# Reshaping an antibody Fv against a bacterial VOC domain protein

The starting design is an antibody Fv modelled against a bacterial VOC domain-containing protein, on a surface made mostly of loops.

Target: MPSFSHLELNVTDLDRSIDFYLSALSPLGFVLADSERGQYARLTNGRDAVLILCPVAEAYRDRPYHRKAVGLSHLAFGVESHERVDEMIAHLAQLGIPLLGEGKISSDYRRGYCTIAFEDPDRIMIEIVHHDPHYFAVLL

Starting design: VH: QVQLVQSGAEVKKPGASVKVSCKASGYTFTDFDIVWVRQAPGQGLEWMGDLDPDRGLIFYSENFKGRVTMTRDTSTSTVYMELSSLRSEDTAVYYCARENPKGRKLDHWGQGTLVTVSS VL: DIQMTQSPSSLSASVGDRVTITCQASQDINKGLSWYQQKPGKAPKLLIYYTDKLEDGVPSRFSGSGSGQDYTLTISSLQPEDFATYYCLQSTQHPSTFGQGTKLEIK

Modelled complex:
């Protein structure tokens, strides 16, 4: 069955972004799989997700990211329960990473959907989201 | 032409709340974030927070968290900033500004709203 | 939070002088800095964005430069209408933060 393979992000400071994603996403099981200094880092949860970080090319450093521009709006990581979202809230707080908005947002409690959002060092929006197991079937 | 028109001056007593409005015109309201900035008499500019009017995403400066609430009404292209538990130190001119995604520049500003807090 | 420190806090100069105002960030802000001019009783006016890009309608005597933690606004030939207070703003990370301002007085 075909599936989403990986995501590659261009970042302004590779080492800073490696440290950020490894610390912020560690409760989701992300670890450094491999890297080459100054060229890339590959992070994985060892199961079904690969995130690749690359430094932005020097010629493009004056084109900062913005979530409302053509390109990536945001990136979302699914978790298996509301309790896991709560654990991420506490984890991000311990790291000093502030949340966007009023914190945890639930769109419809009966469907079990809840989410939080924060930003990486380039202001790329990251969501941690839970929805009940039949969420995708409801969308169809 | 882009315009941000703010509500008029307010005089409040300590402990009260104030709600300042900022009506946008001349552009697609939901395409640009709105930033709130204040300036106490004789002082510099202080960033208070921003709001994405499309998604309702908000970030508050820690200095105001717990006392500030920012809202928007997309049907009237208006953002609101409400500051509660007012103190004399909150006497300031309050500005709204439009954030352009190019460089996150604050390219258009409201005229400012003077809020005076006195007993 | 990223702290922005402007230098000098105030200065006096004559018409025609070259004036330089600096901002130092507490950490690398990767050129995410803008400059604003404010005259008494008026809202701030944008001059420069993303370190060195001149806003439309701003005179070419204004220029910006810098990288990393250190940024500069330059007025190449001071004019009488340039009497104002100048602020830098970093927008690289939430929260955005202003420098404390530089008051420019013309002799």
């Amino acid at each position: 069955m075909p599936s989403f393979s990986h995501l590659e992000l261009n970042v302004t400071d590779l080492d800073r972004s490696i440290d950020f994603y490894l610390s912020a996403l560690s409760p989701l099981g992300f670890v450094l799989a491999d890297s080459e200094r100054g060229q890339y880092a590959r992070l994985t949860n060892g199961r079904d997700a690969v995130l690749i970080l690359c430094p932005v090319a020097e010629a493009y450093r004056d084109r900062p990211y913005h979530r409302k521009a053509v390109g990536l709006s945001h990136l979302a990581f699914g978790v298996e329960s509301h309790e896991r979202v709560d654990e991420m809230i506490a984890h991000l707080a311990q790291l000093g990473i502030p949340l966007l908005g009023e914190g945890k947002i639930s769109s419809d409690y009966r469907r079990g959907y809840c989410t939080i959002a924060f930003e990486d060092p380039d202001r790329i929006m990251i969501e941690i989201v839970h929805h009940d197991p039949h969420y995708f079937a409801v969308l169809l | 032409q882009v315009q941000l028109v703010q509500s008029g001056a307010e005089v409040k007593k300590p402990g009260a709340s104030v709600k300042v409005s900022c009506k946008a015109s001349g552009y697609t309201f939901t395409d640009f974030d709105i930033v709130w900035v204040r300036q106490a008499p004789g002082q510099g500019l202080e960033w208070m927070g921003d709001l994405d009017p499309d998604r309702g995403l908000i970030f508050y400066s820690e200095n105001f968290k717990g006392r500030v609430t920012m809202t928007r009404d997309t049907s009237t292209s208006t953002v609101y900033m409400e500051l509660s538990s007012l103190r004399s130190e909150d006497t300031a001119v309050y500005y709204c500004a439009r954030e352009n995604p190019k460089g996150r520049k604050l390219d258009h500003w409201g005229q400012g709203t003077l809020v005076t807090v006195s007993s | 939070d990223i702290q922005m420190t402007q230098s000098p806090s105030s200065l006096s100069a004559s018409v025609g002088d070259r004036v330089t105002i600096t901002c130092q960030a507490s950490q690398d802000i990767n050129k995410g800095l803008s400059w604003y001019q404010q005259k008494p009783g008026k809202a701030p006016k944008l001059l420069i964005y993303y370190t060195d890009k001149l806003e439309d309608g701003v005179p070419s005597r204004f220029s910006g430069s810098g990288s990393g933690q250190d940024y500069t606004l330059t007025i190449s030939s001071l004019q009488p209408e340039d009497f104002a207070t100048y602020y830098c703003l970093q927008s690289t990370q939430h929260p955005s933060t202003f420098g404390q301002g530089t008051k420019l007085e013309i002799k």

Numbering runs sequentially along each chain. Binder residues carry a VH or VL label, and unlabelled residues are the target's. All structures and effects here are computed, and none has been confirmed by experiment.

VH D33 and VH D52 form salt bridges with the target's R67 and K68, while CDR-H2 lies along P98, L100, G101 and M125. CDR-H3 meets H66 and R123. The light chain also holds R123 and extends to T12 and the loop from R61 to P64. Each design is compared with the baseline, the best design so far.

## Design 1

VH R104T/VL Y50E is predicted to impair binding severely. In the baseline, VH R104 hydrogen-bonds to H66 and rests against H66 and R123, while VL Y50 covers R61, D62 and P64. Both replacements are smaller, and the variant has no reliable docked position, so neither can be singled out.

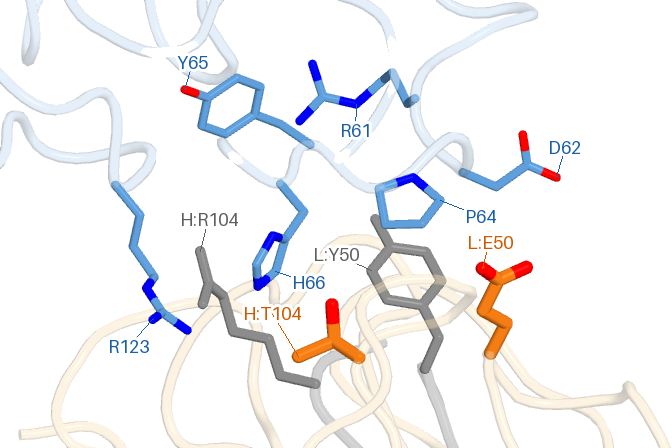
VH R104T/VL Y50E near the target's D62, P64, H66 and R123, with old side chains gray, new ones orange and target residues blue. Each close-up shows one of several predicted models, with close polar atoms joined by dashes; the text goes by what most predictions agree on, which may be fewer bonds.

## Design 2

On its own, VH R104N is predicted to impair binding sharply, and the model cannot place the Fv with confidence. Asparagine removes a positive charge that sits awkwardly near R67 and R123, but it is probably too small to lie against both H66 and R123.

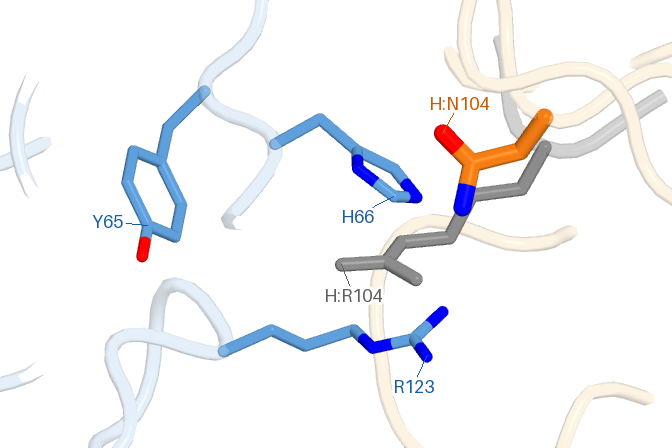
VH R104N with the target's Y65, H66 and R123.

## Design 3

VH F59I/R104K is predicted to impair binding greatly. Isoleucine replaces the CDR-H2 ring that rests on P98 and L100, and lysine keeps arginine's charge without its flat tip. Either loss of surface could matter, but the docking is too uncertain to tell.

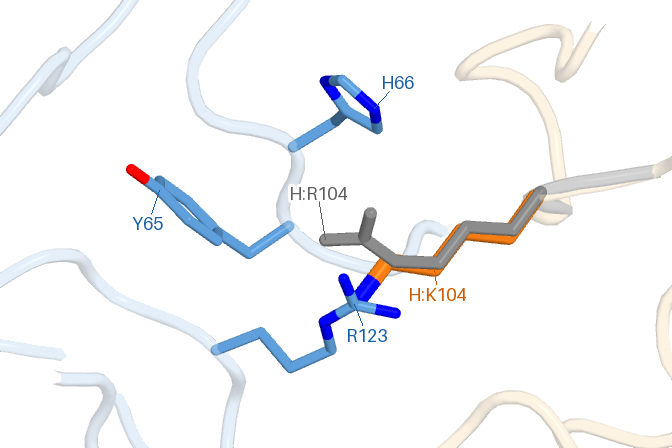
VH R104K laid onto the earlier design's pose, beside the target's Y65, H66 and R123.

## Design 4

With VH R55M and VL N30D/G32L/H94S, the prediction is heavily impaired binding. No dependable complex emerges. The substitutions remove VH R55's salt bridge to E127 and VL H94's hydrogen bonds to E119 and R123, put an acid near D13, and add bulk at VL G32. Their effects cannot be separated.

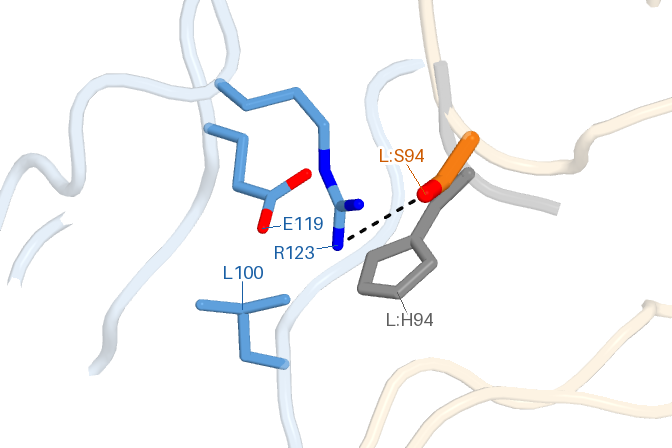
VL H94S with the target's L100, E119 and R123.

## Design 5

VH F32Y is predicted to leave binding essentially unchanged. Either ring only grazes K68 from CDR-H1, so the added hydroxyl seems to have little to do. The starting design remains the baseline.

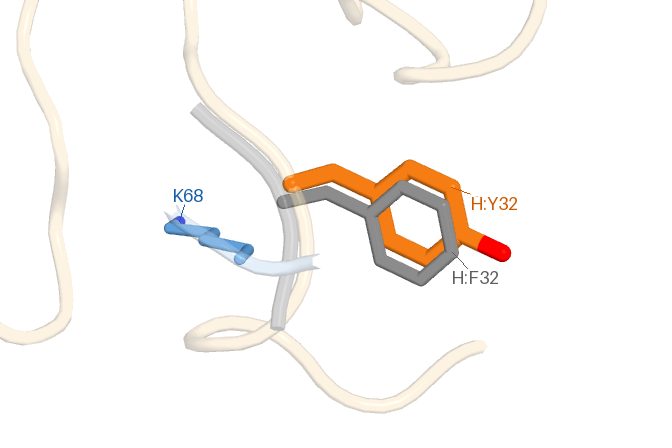
VH F32Y beside the target's K68.

## Design 6

VH I58A/VL Y50D makes little predicted difference to binding and is not kept. VH A58 preserves the hydrogen bond to G101, which joins backbone to backbone. VL D50 gives up the tyrosine's contacts and merely brushes P64. VL N30 also loses its bond to R61, while VH L57 gains contact with L100. The tyrosine appears dispensable.

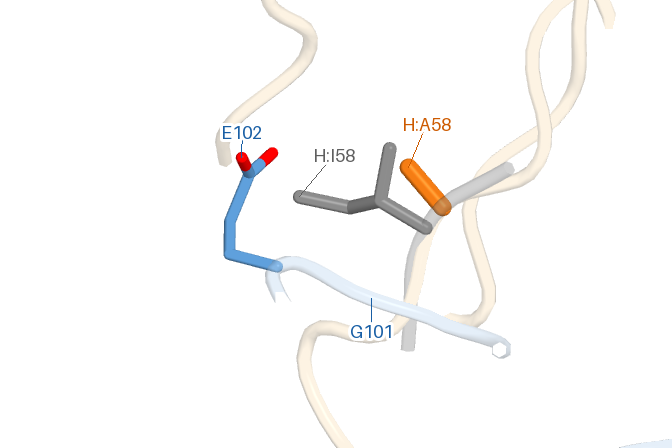
VH I58A next to the target's G101 and E102.

## Design 7

VH R104D/VL Y50F is predicted to impair binding drastically, leaving no credible docking. Phenylalanine lacks the hydroxyl that bonds to R61's backbone, but design 6 tolerates losing that bond. The short aspartate is the likelier cause, even though its charge should suit R67 and R123.

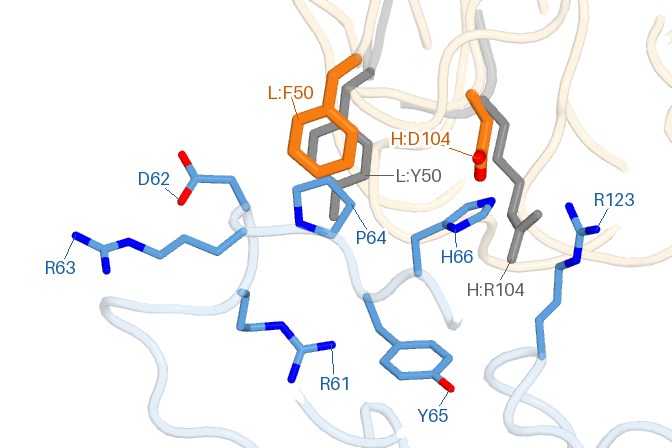
VL Y50F/VH R104D with the target's R61 to H66 and R123.

## Design 8

A large impairment of binding is predicted for VH F59L/VL S91G, whose placement is uncertain. Leucine offers P98 and L100 no flat ring. VL S91 bonds to R123 through its backbone, which glycine could also do, though it may loosen CDR-L3. Either substitution could be responsible.

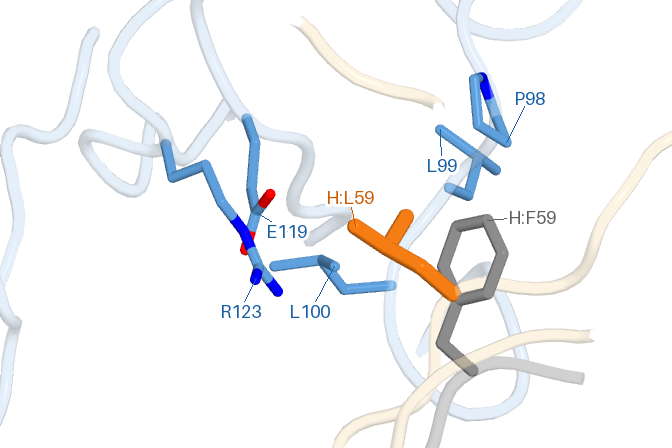
VH F59L among the target's P98, L99, L100, E119 and R123.

## Design 9

VH P101T is predicted to improve binding, and it enters the baseline. Both residues sit against H66, so the contacts do not explain the gain. Freeing CDR-H3 from proline's backbone constraint may let it settle better.

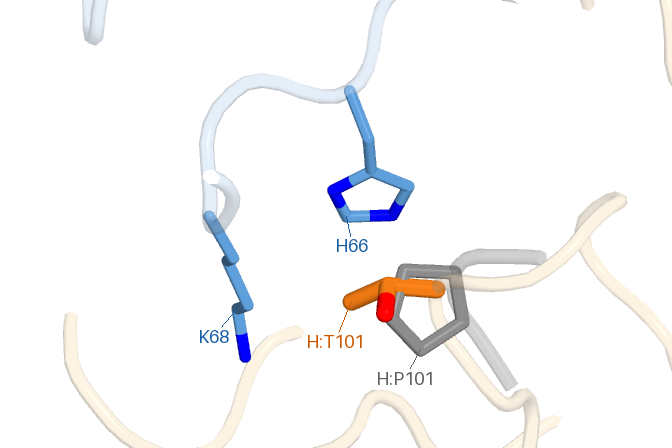
VH P101T with the target's H66 and K68.

## Design 10

VL N30Y/T92S is predicted to improve binding, and both are carried forward. In the current baseline, VL N30 touches only T12. Tyrosine extends from CDR-L1 across T12, D13 and the helix residue R16, and hydrogen-bonds to D13. VL K53 also recovers its starting salt bridge to D62. VL S92, like the threonine, only skims P121 and R123, so the tyrosine is the likelier contributor, though it is not tested alone.

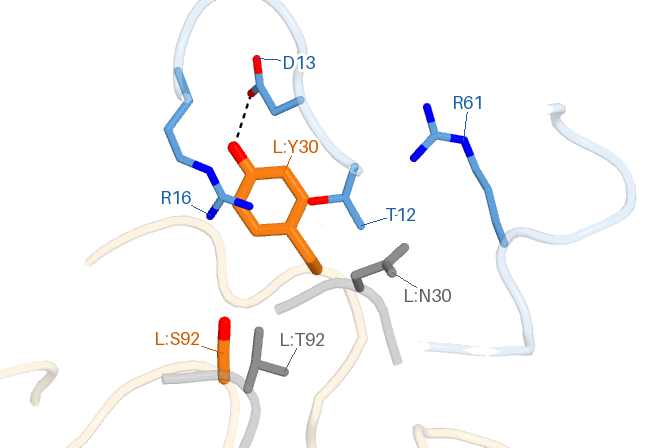
VL N30Y/T92S with the target's T12, D13, R16 and R61.

## Design 11

VH D52Q/R104W with VL Y30I/Q93I is predicted to impair binding severely. Glutamine cannot form VH D52's salt bridges to R67 and K68, and VL I30 cannot hydrogen-bond to D13. VL Q93 has little contact to lose. With no trustworthy complex and so many changes, tryptophan's own fit at H66 and R123 remains unknown.

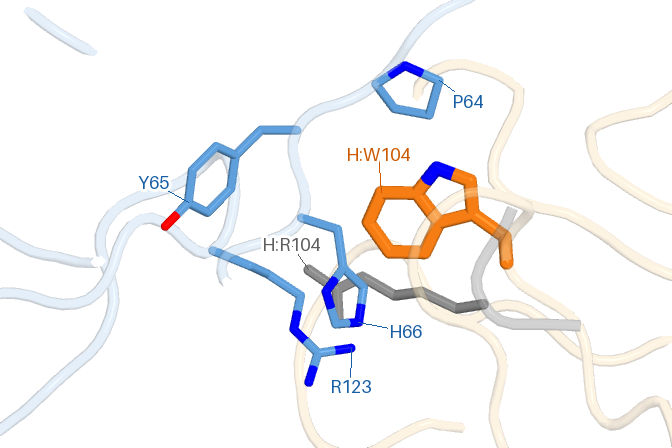
VH R104W laid onto the earlier design's pose, near the target's P64, Y65, H66 and R123.

## Design 12

Predicted binding is greatly impaired by VH D50Q/D52L/E99D with VL Y30F, and the Fv finds no convincing position. VH D50 and VH E99 only graze R123 and H66. The more obvious losses are the acid facing R67 and K68 and the hydroxyl facing D13, though neither is isolated.

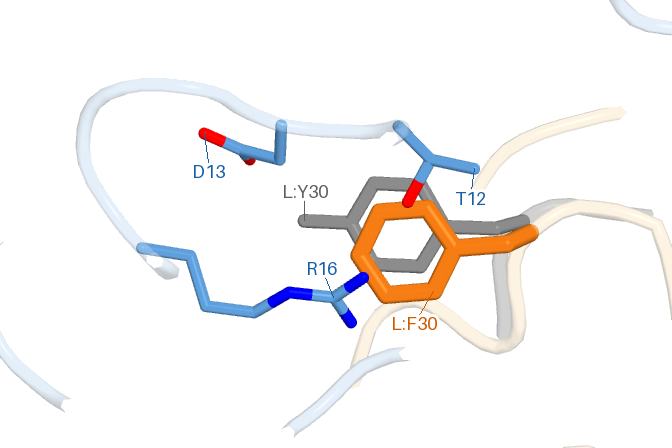
VL Y30F laid onto the earlier design's pose, beside the target's T12, D13 and R16.

## Design 13

VH I58F/R104K with VL Y30N/S91P is predicted to impair binding sharply. Here the Fv still docks. VH K104 keeps the arginine's packing and its bond to Y65's backbone but loses the hydrogen bond to H66. VL N30 retreats to T12, abandoning D13 and R16. VL P91 retains the backbone bond to R123, and VH F58 adds packing on G101 and E102. The losses may outweigh that addition, or proline may strain CDR-L3.

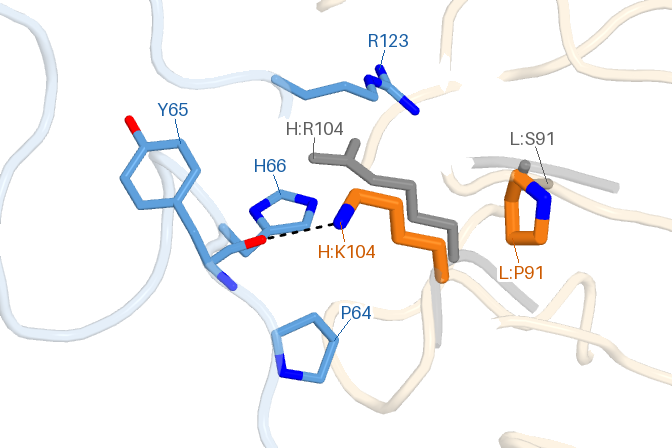
VH R104K/VL S91P with the target's P64, Y65, H66 and R123.

## Design 14

Tried on the updated baseline, VH F32Y has no appreciable predicted effect on binding. The ring still only brushes K68, and phenylalanine stays.

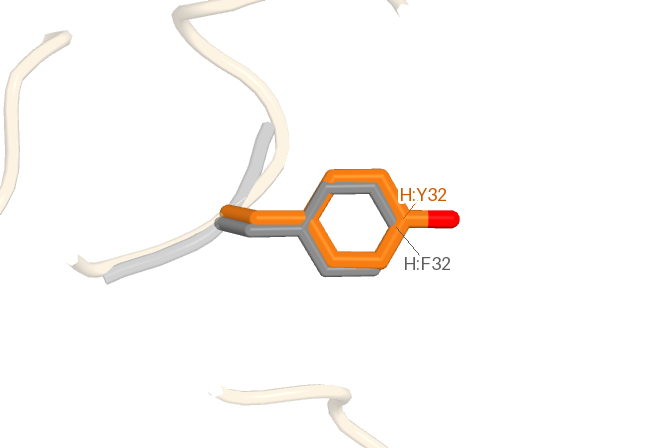
VH F32Y, with no target residue close enough to be drawn.

## Design 15

VH F32Y/T101P/K105A with VL S96L is predicted to leave binding about the same, so the baseline holds. The substituted positions keep their contacts, or their lack of them. Elsewhere, VH D52 gains packing on R67, and VH F59 on L99 and E119. VH R55 loses its bond to H74, VL K53 its salt bridge, and VL H94 its packing on R123. Restoring proline costs nothing evident here, so threonine's advantage may depend on context.

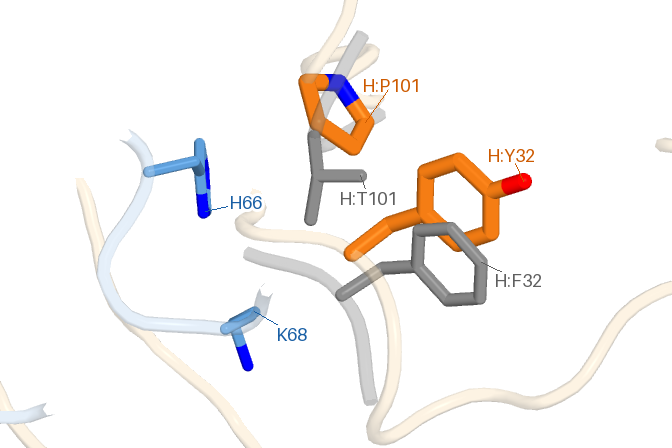
VH T101P/F32Y with the target's H66 and K68.

## Design 16

VH D31S/D52F/L57M/T101I is predicted to impair binding heavily, and no reliable pose results. The substitutions strip acids from around R67 and K68 and alter the side chains against M125 and H66. Losing VH D52's salt bridges is a plausible cause, consistent with designs 11 and 12.

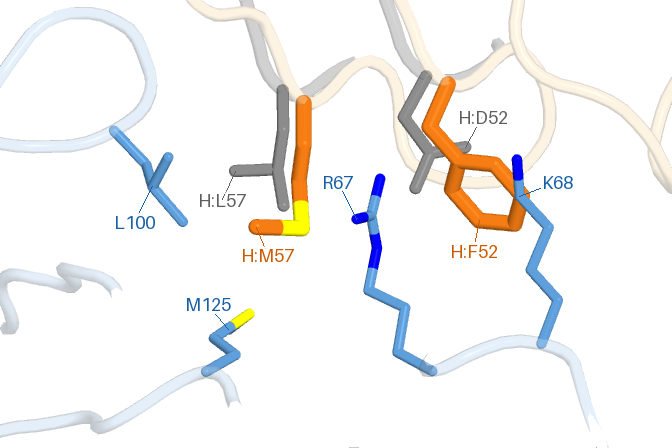
VH D52F/L57M with the target's R67, K68, L100 and M125.

## Design 17

VH I58H/R104Y with VL G32I/Y50M is predicted to improve binding and becomes the baseline. VH Y104 keeps the bond to Y65's backbone and the packing on H66 and R123. It drops the hydrogen bond to H66, but also the positive charge near R67 and R123, which may help.

VH H58 adds packing on G101 and E102, and VL I32 reaches P64 where glycine made no steady contact. VL M50 stays against D62 and P64 without the bond to R61. VH L57 also gains I105, and VH T101 gains K68. The credit belongs to the set as a whole.

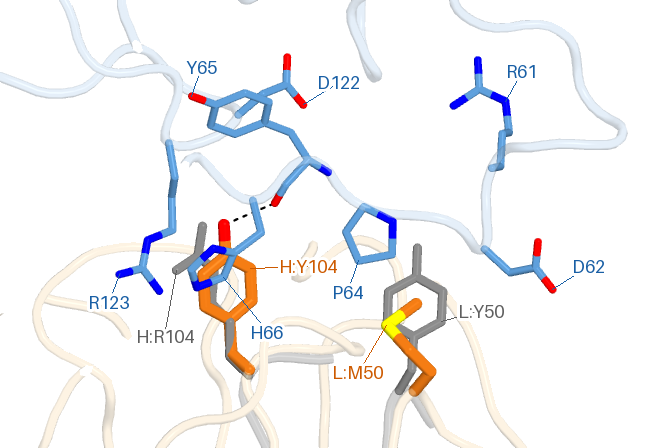
VH R104Y/VL Y50M with the target's R61, D62, P64, Y65, H66 and R123.

## The resulting design

Design 17 is the best overall, with a confidently modelled interface and predicted binding far better than the start. It carries VH I58H/P101T/R104Y and VL N30Y/G32I/Y50M/T92S.

Final sequence: VH: QVQLVQSGAEVKKPGASVKVSCKASGYTFTDFDIVWVRQAPGQGLEWMGDLDPDRGLHFYSENFKGRVTMTRDTSTSTVYMELSSLRSEDTAVYYCARENTKGYKLDHWGQGTLVTVSS VL: DIQMTQSPSSLSASVGDRVTITCQASQDIYKILSWYQQKPGKAPKLLIYMTDKLEDGVPSRFSGSGSGQDYTLTISSLQPEDFATYYCLQSSQHPSTFGQGTKLEIK

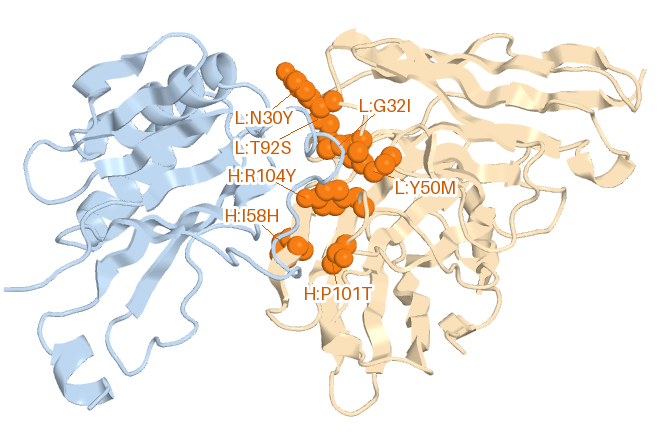
The whole final complex, with the target pale blue, the binder pale orange and side chains that differ from the start as orange spheres.

## What this target wants

The predictions favor a long or aromatic side chain at VH 104 that lies against H66 and R123 and bonds to Y65's backbone. Positive charge is unnecessary. Arginine and tyrosine serve, while short residues are best avoided, and lysine and tryptophan appear only in poorly faring combinations.

They also favor acids at VH 33 and VH 52 facing R67 and K68. Every design that replaces VH D52 fares badly, as does every one replacing VH F59 at P98, though always alongside other substitutions. VH L57 supplies hydrophobic contact with L100, I105 and M125, the backbone of VH 58 pairs with G101, and threonine is modelled favorably at VH 101.

On the light chain, the predictions favor tyrosine at VL 30 for T12, D13 and R16, with VL H94 and the backbone of VL S91 holding R123. Nonpolar side chains at VL 32 and VL 50 suit P64, although VL 50 tolerates variety. Swapping phenylalanine for tyrosine at VH 32 brings no predicted gain.